Q: The target is a STAS domain-containing protein from Shewanella: MTDQTIKLDSELTIRNIQPIFARLSELLTHDKLLHIDVSQLSRVDTAGAQLLYLFSQTCNARSLKVEWQGGQPELRSNLKSLGIVIPELQSDTQEKML

The starting design is an 84-residue minibinder: SLEEEIREEFKYEIRIALEMAAEMGTDLKKVVLGLVKIHAKQKGLSVEKVKKMWKEVLKELIEEEKDPKLKEVYKKALKILEEN

Structure prediction before any mutation:
Amino acid sequence: MTDQTIKLDSELTIRNIQPIFARLSELLTHDKLLHIDVSQLSRVDTAGAQLLYLFSQTCNARSLKVEWQGGQPELRSNLKSLGIVIPELQSDTQEKML
Amino acid sequence: SLEEEIREEFKYEIRIALEMAAEMGTDLKKVVLGLVKIHAKQKGLSVEKVKKMWKEVLKELIEEEKDPKLKEVYKKALKILEEN
């Protein structure tokens, strides 16, 4: 059951992306509900933003059930300035789906 | 040099993004063209200059890569940039 959950730290950047990519890739091999906790995440660089984007797109394409927890204003602002839109993180704190 | 540092940063990000896209089955054309635009915006470079850097990087990745599946992904990405 721990295979269905990942909690990210405050940063997702080129320096720490590899173990996070490996974990997200493993979560994609299951058809269970995925819990992605980004409540502590505030800083992403391009690599981190791209990873989240690709993961979201893949989950949507495979119709995987994903719950995103959190999404600080700083994270949304960083993603927007990078030109990356992740629908699940738009206004998530106000419009969360259960 | 600054340009060489940018190029090495892009090389790493391109490799990761294309490897992830291949493993996840994402539309490669959208990934390539989208990330080129992101890279251009981030560094204040023209899209055309970034495309040229990508083509050079992809040629290196093709030459270095031993996994034929990933090598083919890099070749497809290069072709996308040559055609767009």
């Amino acid at each position: 059951m721990t295979d269905q959950t990942i909690k990210l730290d405050s940063e997702l950047t080129i320096r720490n992306i590899q173990p996070i990519f490996a974990r997200l890739s493993e979560l994609l091999t299951h058809d269970k509900l995925l819990h992605i906790d980004v409540s502590q995440l505030s800083r992403v660089d391009t690599a981190g933003a791209q990873l989240l984007y690709l993961f979201s797109q893949t989950c949507n394409a495979r119709s995987l059930k994903v719950e995103w927890q959190g999404g600080q204003p700083e994270l949304r602002s960083n993603l927007k300035s990078l030109g990356i839109v992740i629908p699940e993180l738009q206004s998530d704190t106000q419009e969360k789906m259960l | 040099s600054l340009e060489e540092e940018i190029r090495e940063e892009f090389k790493y990000e391109i490799r990761i993004a294309l490897e992830m896209a291949a493993e996840m089955g994402t539309d490669l054309k959208k990934v390539v063209l989208g990330l080129v635009k992101i890279h251009a915006k981030q560094k204040g470079l023209s899209v055309e200059k970034v495309k040229k850097m990508w083509k050079e990087v992809l040629k290196e990745l093709i030459e270095e890569e031993k996994d034929p599946k990933l090598k083919e992904v890099y070749k497809k990405a290069l072709k996308i940039l040559e055609e767009n």

How does it sit?

A: Its first helix lays Y12, E13 and I16 against target I14, T46 and I17, while M20 and M24 cover a hydrophobic patch around target F21, L51 and L54. The following loop reaches target T58, and the second helix meets target T46, L82 and I84. All structures and binding effects here are computed, not measured.

Q: Binder Y12 touches target I14, and binder I38 touches target I84. What happens with Y12H and I38R?

A: The pair is predicted to weaken binding. No reliable pose emerges, though polar replacements may suit these hydrophobic partners poorly.

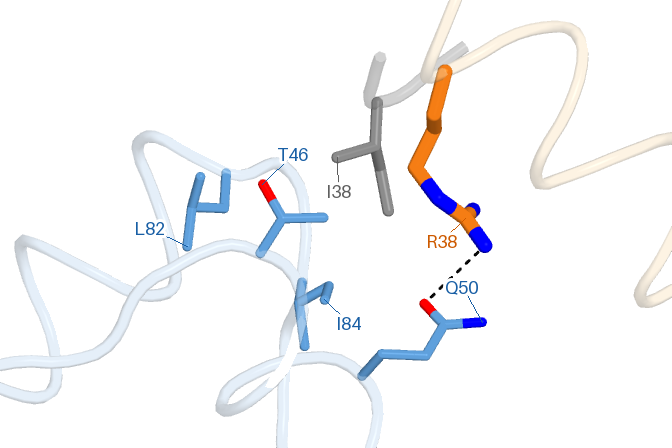
I38R near target T46, Q50, L82 and I84, with the old side chain gray, the new one orange and target residues blue. Only one of the repeated predictions is pictured each time, with dashes for its possible hydrogen bonds; the discussion ignores those that don't recur across predictions.

Q: And T26V with K41H? T26 packs against target L54 and hydrogen-bonds to T58; K41, in the second helix, grazes target S81 and G83.

A: Predicted binding is essentially unchanged, so the start remains the working design. V26 and H41 make only glancing contacts, but binder E19 reaches target F21, perhaps offsetting the lost bond.

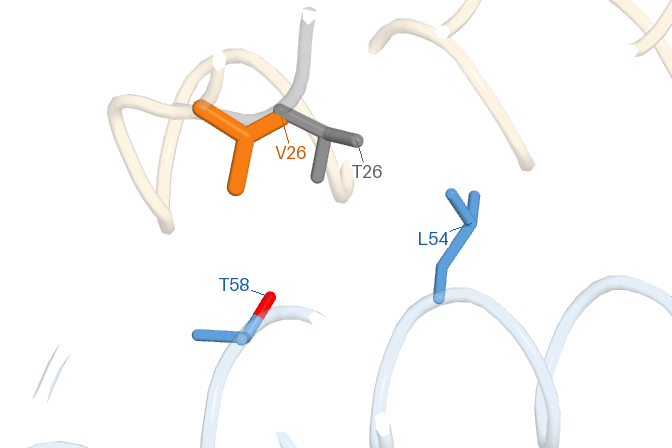
T26V beside target L54 and T58.

Q: What about T26I at that loop position, with M20L on the hydrophobic patch?

A: The modelled interface deteriorates, and the pose is uncertain. Branched leucine may fit the patch less well than flexible methionine, but either mutation could be responsible.

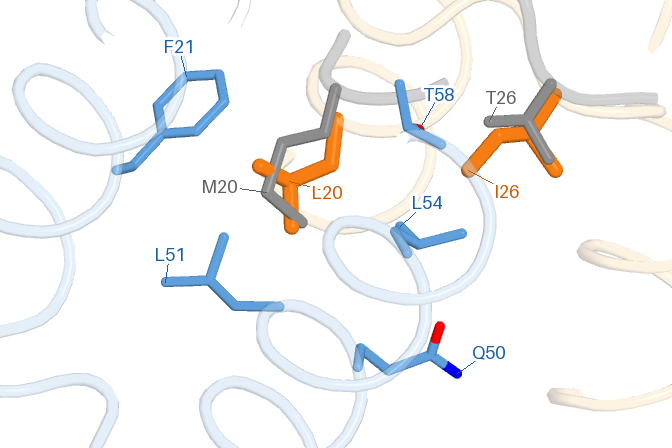
M20L and T26I with target F21, Q50, L51, L54 and T58.

Q: Suppose I38M and K41R replace the residues beside target I84 and G83?

A: The modelled interface improves greatly, making this the working design. M38 packs against target Y53, G83 and I84, R41 hydrogen-bonds to the target's G83 backbone, and binder E13 gains a hydrogen bond to target T46. Longer reach plausibly helps both side chains, though their contributions are not separated.

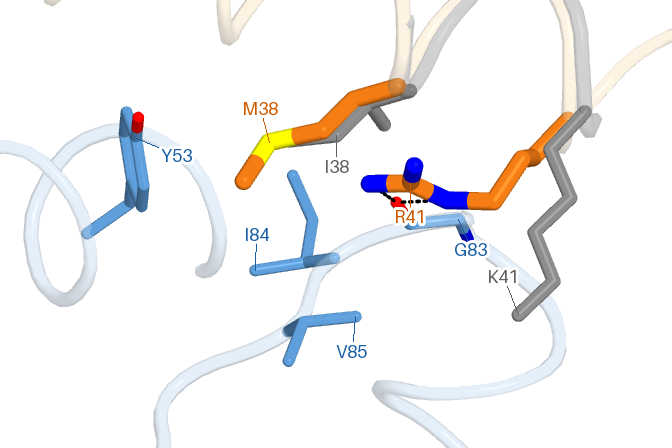
I38M and K41R near target Y53, G83, I84 and V85, with the old binder overlaid on the new pose.

Q: In the loop, G25 brushes target R62 and T26 bonds to target T58. How do G25A and T26D fare?

A: They are predicted to strengthen binding, and both are kept. D26 forms a salt bridge with target R62, while A25 skims target L54 and T58. Binder M24 adds target L24 and S25 but loses its backbone bond to R62. The charge pairing is a likely contributor.

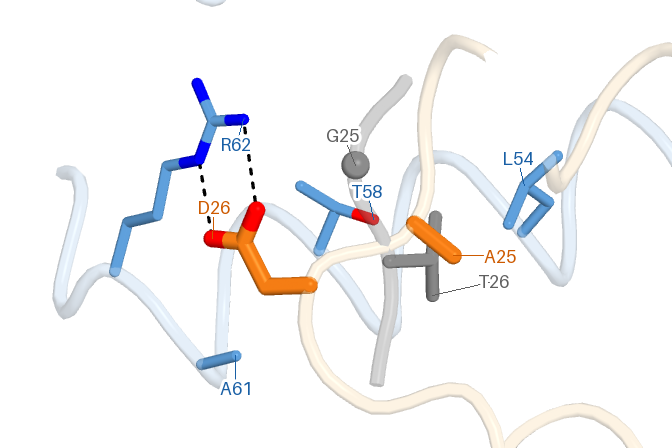
T26D and G25A with target L54, T58, A61 and R62.

Q: In the first helix, A17 rests on target Q50 and E23 on target F21. What do A17M and E23K do?

A: Predicted binding weakens sharply, with no trustworthy pose. Methionine may be too large for alanine's space.

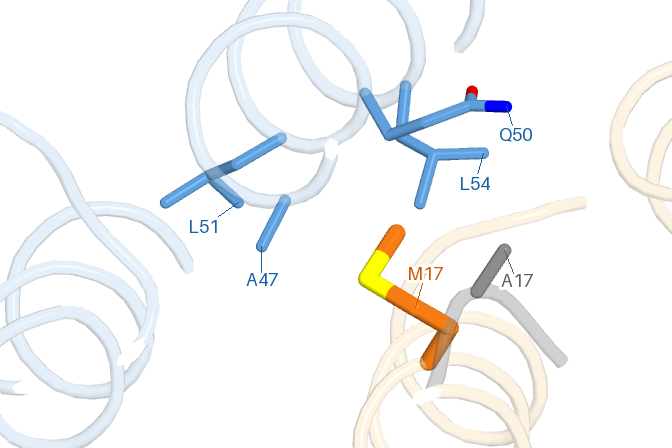
A17M among target A47, Q50, L51 and L54.

Q: What if A17M instead accompanies V47P, at a third-helix position without steady target contact?

A: Again the modelled interface deteriorates badly. M17 touches target T46 and Q50, binder E13 loses target T46, and P47 makes no lasting contact. Crowding by methionine would fit both mutants, although proline could also disturb its helix.

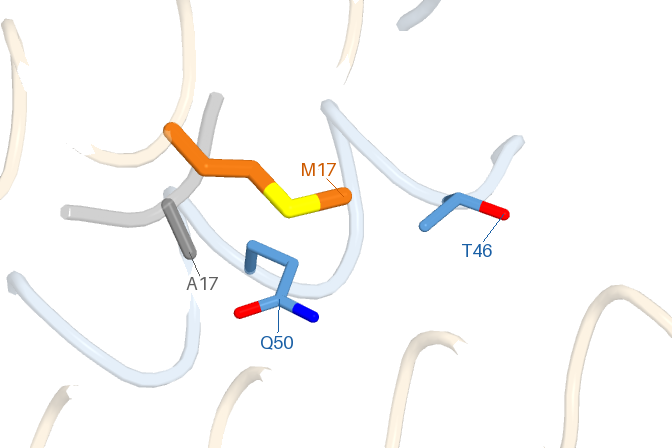
A17M beside target T46 and Q50.

Q: Binder A21 sits against target L54, and binder H39 grazes target Q50. How about A21G with H39Y?

A: A large loss of binding is predicted. G21 only skims target L54, Y39 brushes target T46, and binder E13 and A17 lose contacts. Glycine may loosen the first helix, or tyrosine may be too bulky.

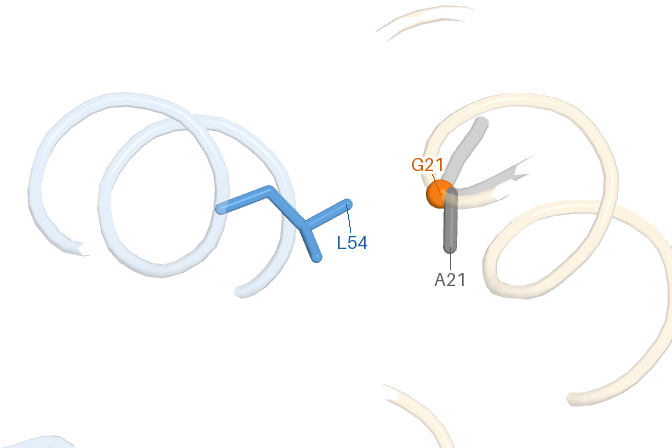
A21G beside target L54.

Q: And E19R with E23K? E19 has no stable target partner, while E23 lies on target F21.

A: The modelled interface holds level, and neither mutation is kept. R19 stays unengaged and K23 still meets target F21, suggesting that charge matters little here. That also points to A17M as the earlier difficulty.

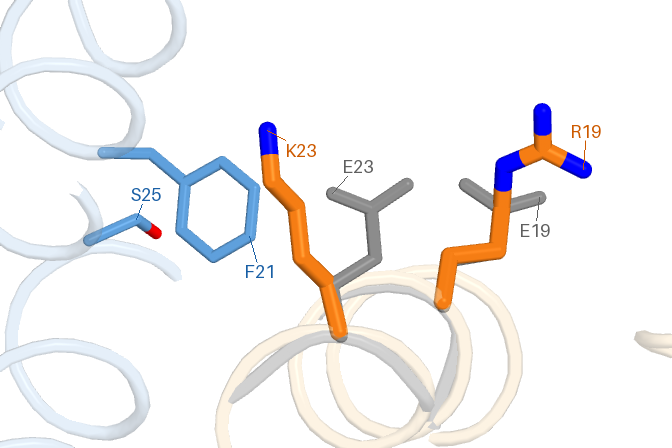
E23K and E19R with target F21 and S25.

Q: What follows from A21L and E23D, where the binder meets target L54 and F21?

A: They are predicted to weaken binding substantially. L21 retains target L54, but D23 hardly reaches target F21, and the first helix loses contacts with target I17, T46 and Q50. Leucine's bulk may shift the helix, while aspartate may be too short.

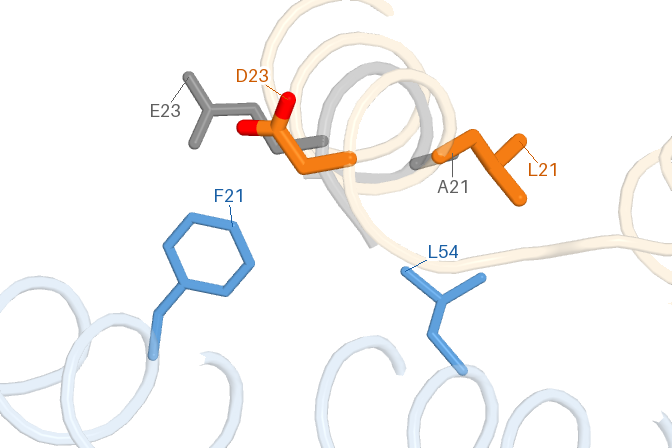
A21L and E23D with target F21 and L54.

Q: Binder E13 bonds to target T46 and, through its backbone, to target Q50. Third-helix K55 has no steady target contact. What about E13D with K55I?

A: The modelled interface improves, and both join the working design. D13 loses the bond to target T46 but keeps its packing and backbone bond, while I55 stays unengaged. Binder H39 gains a hydrogen bond to target Q50, which may help, though the contacts do not clearly explain the gain.

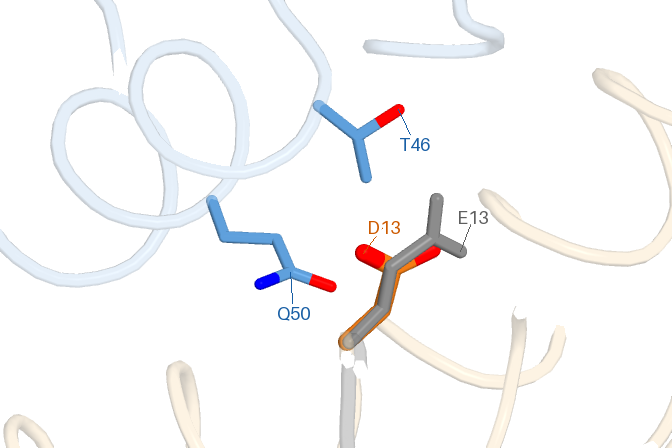
E13D beside target T46 and Q50.

Q: How do A17I and D26G fare, given A17's contact with target Q50 and D26's salt bridge to target R62?

A: Binding is predicted to weaken. The new isoleucine touches target Q50 and L54, but binder D13 and M20 lose their contacts with Q50, and G26 merely brushes target T58. Both crowding and the missing salt bridge could contribute.

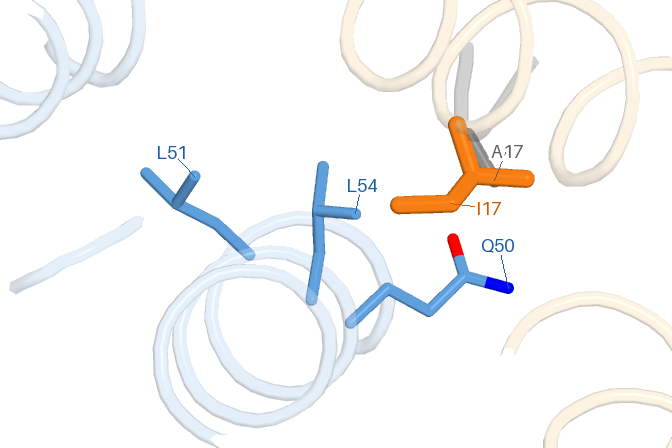
A17I among target Q50, L51 and L54.

Q: Binder M38 now lies against target A49, Q50 and G83. Binder Q42 hydrogen-bonds to target T46 and the L82 backbone. What do M38F and Q42M change?

A: The modelled interface deteriorates. F38 contacts target A49, Q50 and L82, while M42 touches target T46 and L82 without either bond. Hydrophobic packing apparently does not replace glutamine's polar links, though phenylalanine may share the cost.

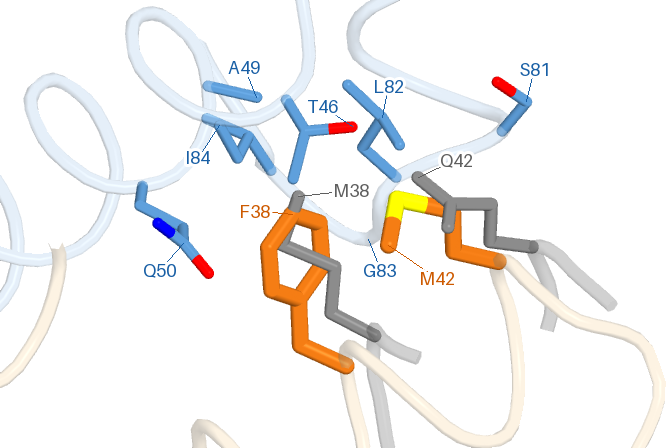
M38F and Q42M with target T46, A49, Q50 and S81 through I84.

Q: And A21Y with R41E? A21 meets target L54; R41 bonds to the target's G83 backbone and touches V85.

A: Predicted binding falls steeply. Y21 finds no steady partner, E41 only grazes target G83, and binder D26 loses its salt bridge. Glutamate cannot donate a hydrogen bond to a backbone carbonyl, and tyrosine probably overfills alanine's space.

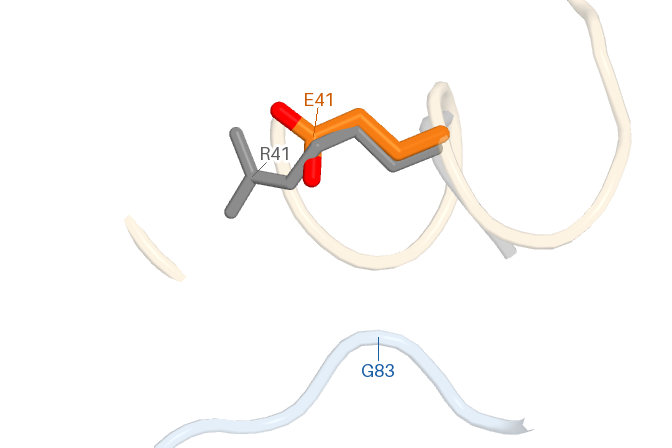
R41E near target G83, with the old binder overlaid on the new pose.

Q: What if D26E and R41W replace the partners of target R62 and G83?

A: This mutant is predicted to weaken binding. E26 preserves the salt bridge and W41 bonds to the target's K80 backbone, but binder H39 and Q42 lose their bonds to target Q50 and T46. Tryptophan may displace the second helix.

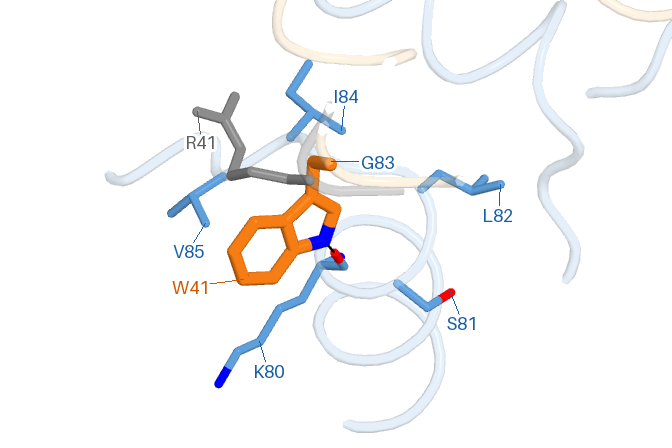
R41W beside target K80 through V85.

Q: Binder A25 skims target L54 and T58, and second-helix G34 skims target Y53. How about A25K with G34A?

A: The modelled interface deteriorates severely, leaving no dependable pose to explain why. Even an added methyl might crowd target Y53, but lysine's effect cannot be separated.

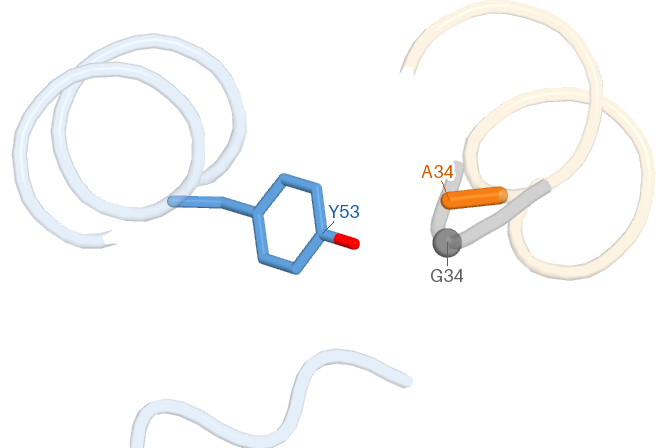
G34A beside target Y53.

Q: What about I16L and Q42D? I16 rests on target I14, and Q42 links target T46 and L82.

A: Much weaker binding is predicted. L16 touches target I14 and A47, while D42 contacts target L82 but loses both hydrogen bonds. As with methionine there, lacking glutamine's amide is a plausible cause, although I16L may contribute.

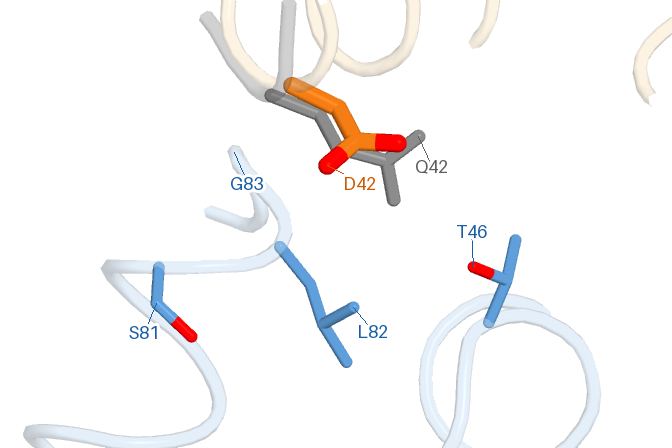
Q42D with target T46, S81, L82 and G83.

Q: Which design comes out best?

A: The one carrying E13D, G25A, T26D, I38M, K41R and K55I, whose confidently modelled interface is far better than the start's: SLEEEIREEFKYDIRIALEMAAEMADDLKKVVLGLVKMHARQKGLSVEKVKKMWIEVLKELIEEEKDPKLKEVYKKALKILEEN

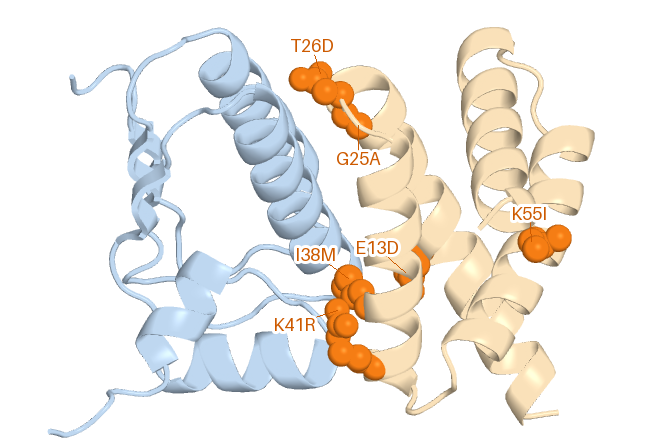
The final complex, with the target pale blue, the binder pale orange and side chains that differ from the start as orange spheres.

Q: What does this target want from a binder?

A: The predictions favor a hydrophobic center with well-placed polar groups around it. Flexible binder methionines at 20 and 24 cover the patch around target F21 and L51. Binder V31 and L35 pack against target L54 and Y53, and another methionine at 38 spans target A49, Q50 and G83.

Around these, the favored binder has aspartate at 26 to pair with target R62, arginine at 41 to bond to the target's G83 backbone, and glutamine at 42 to link target T46 and L82. Binder H39 and the backbone of D13 both hydrogen-bond to target Q50.

Alanine appears to suit binder positions 17 and 21. The predictions discourage extra bulk at either, glycine at 21 or 26, glutamate or tryptophan at 41, and losing the amide at 42. Because the mutations come in pairs, each single-position preference remains an inference.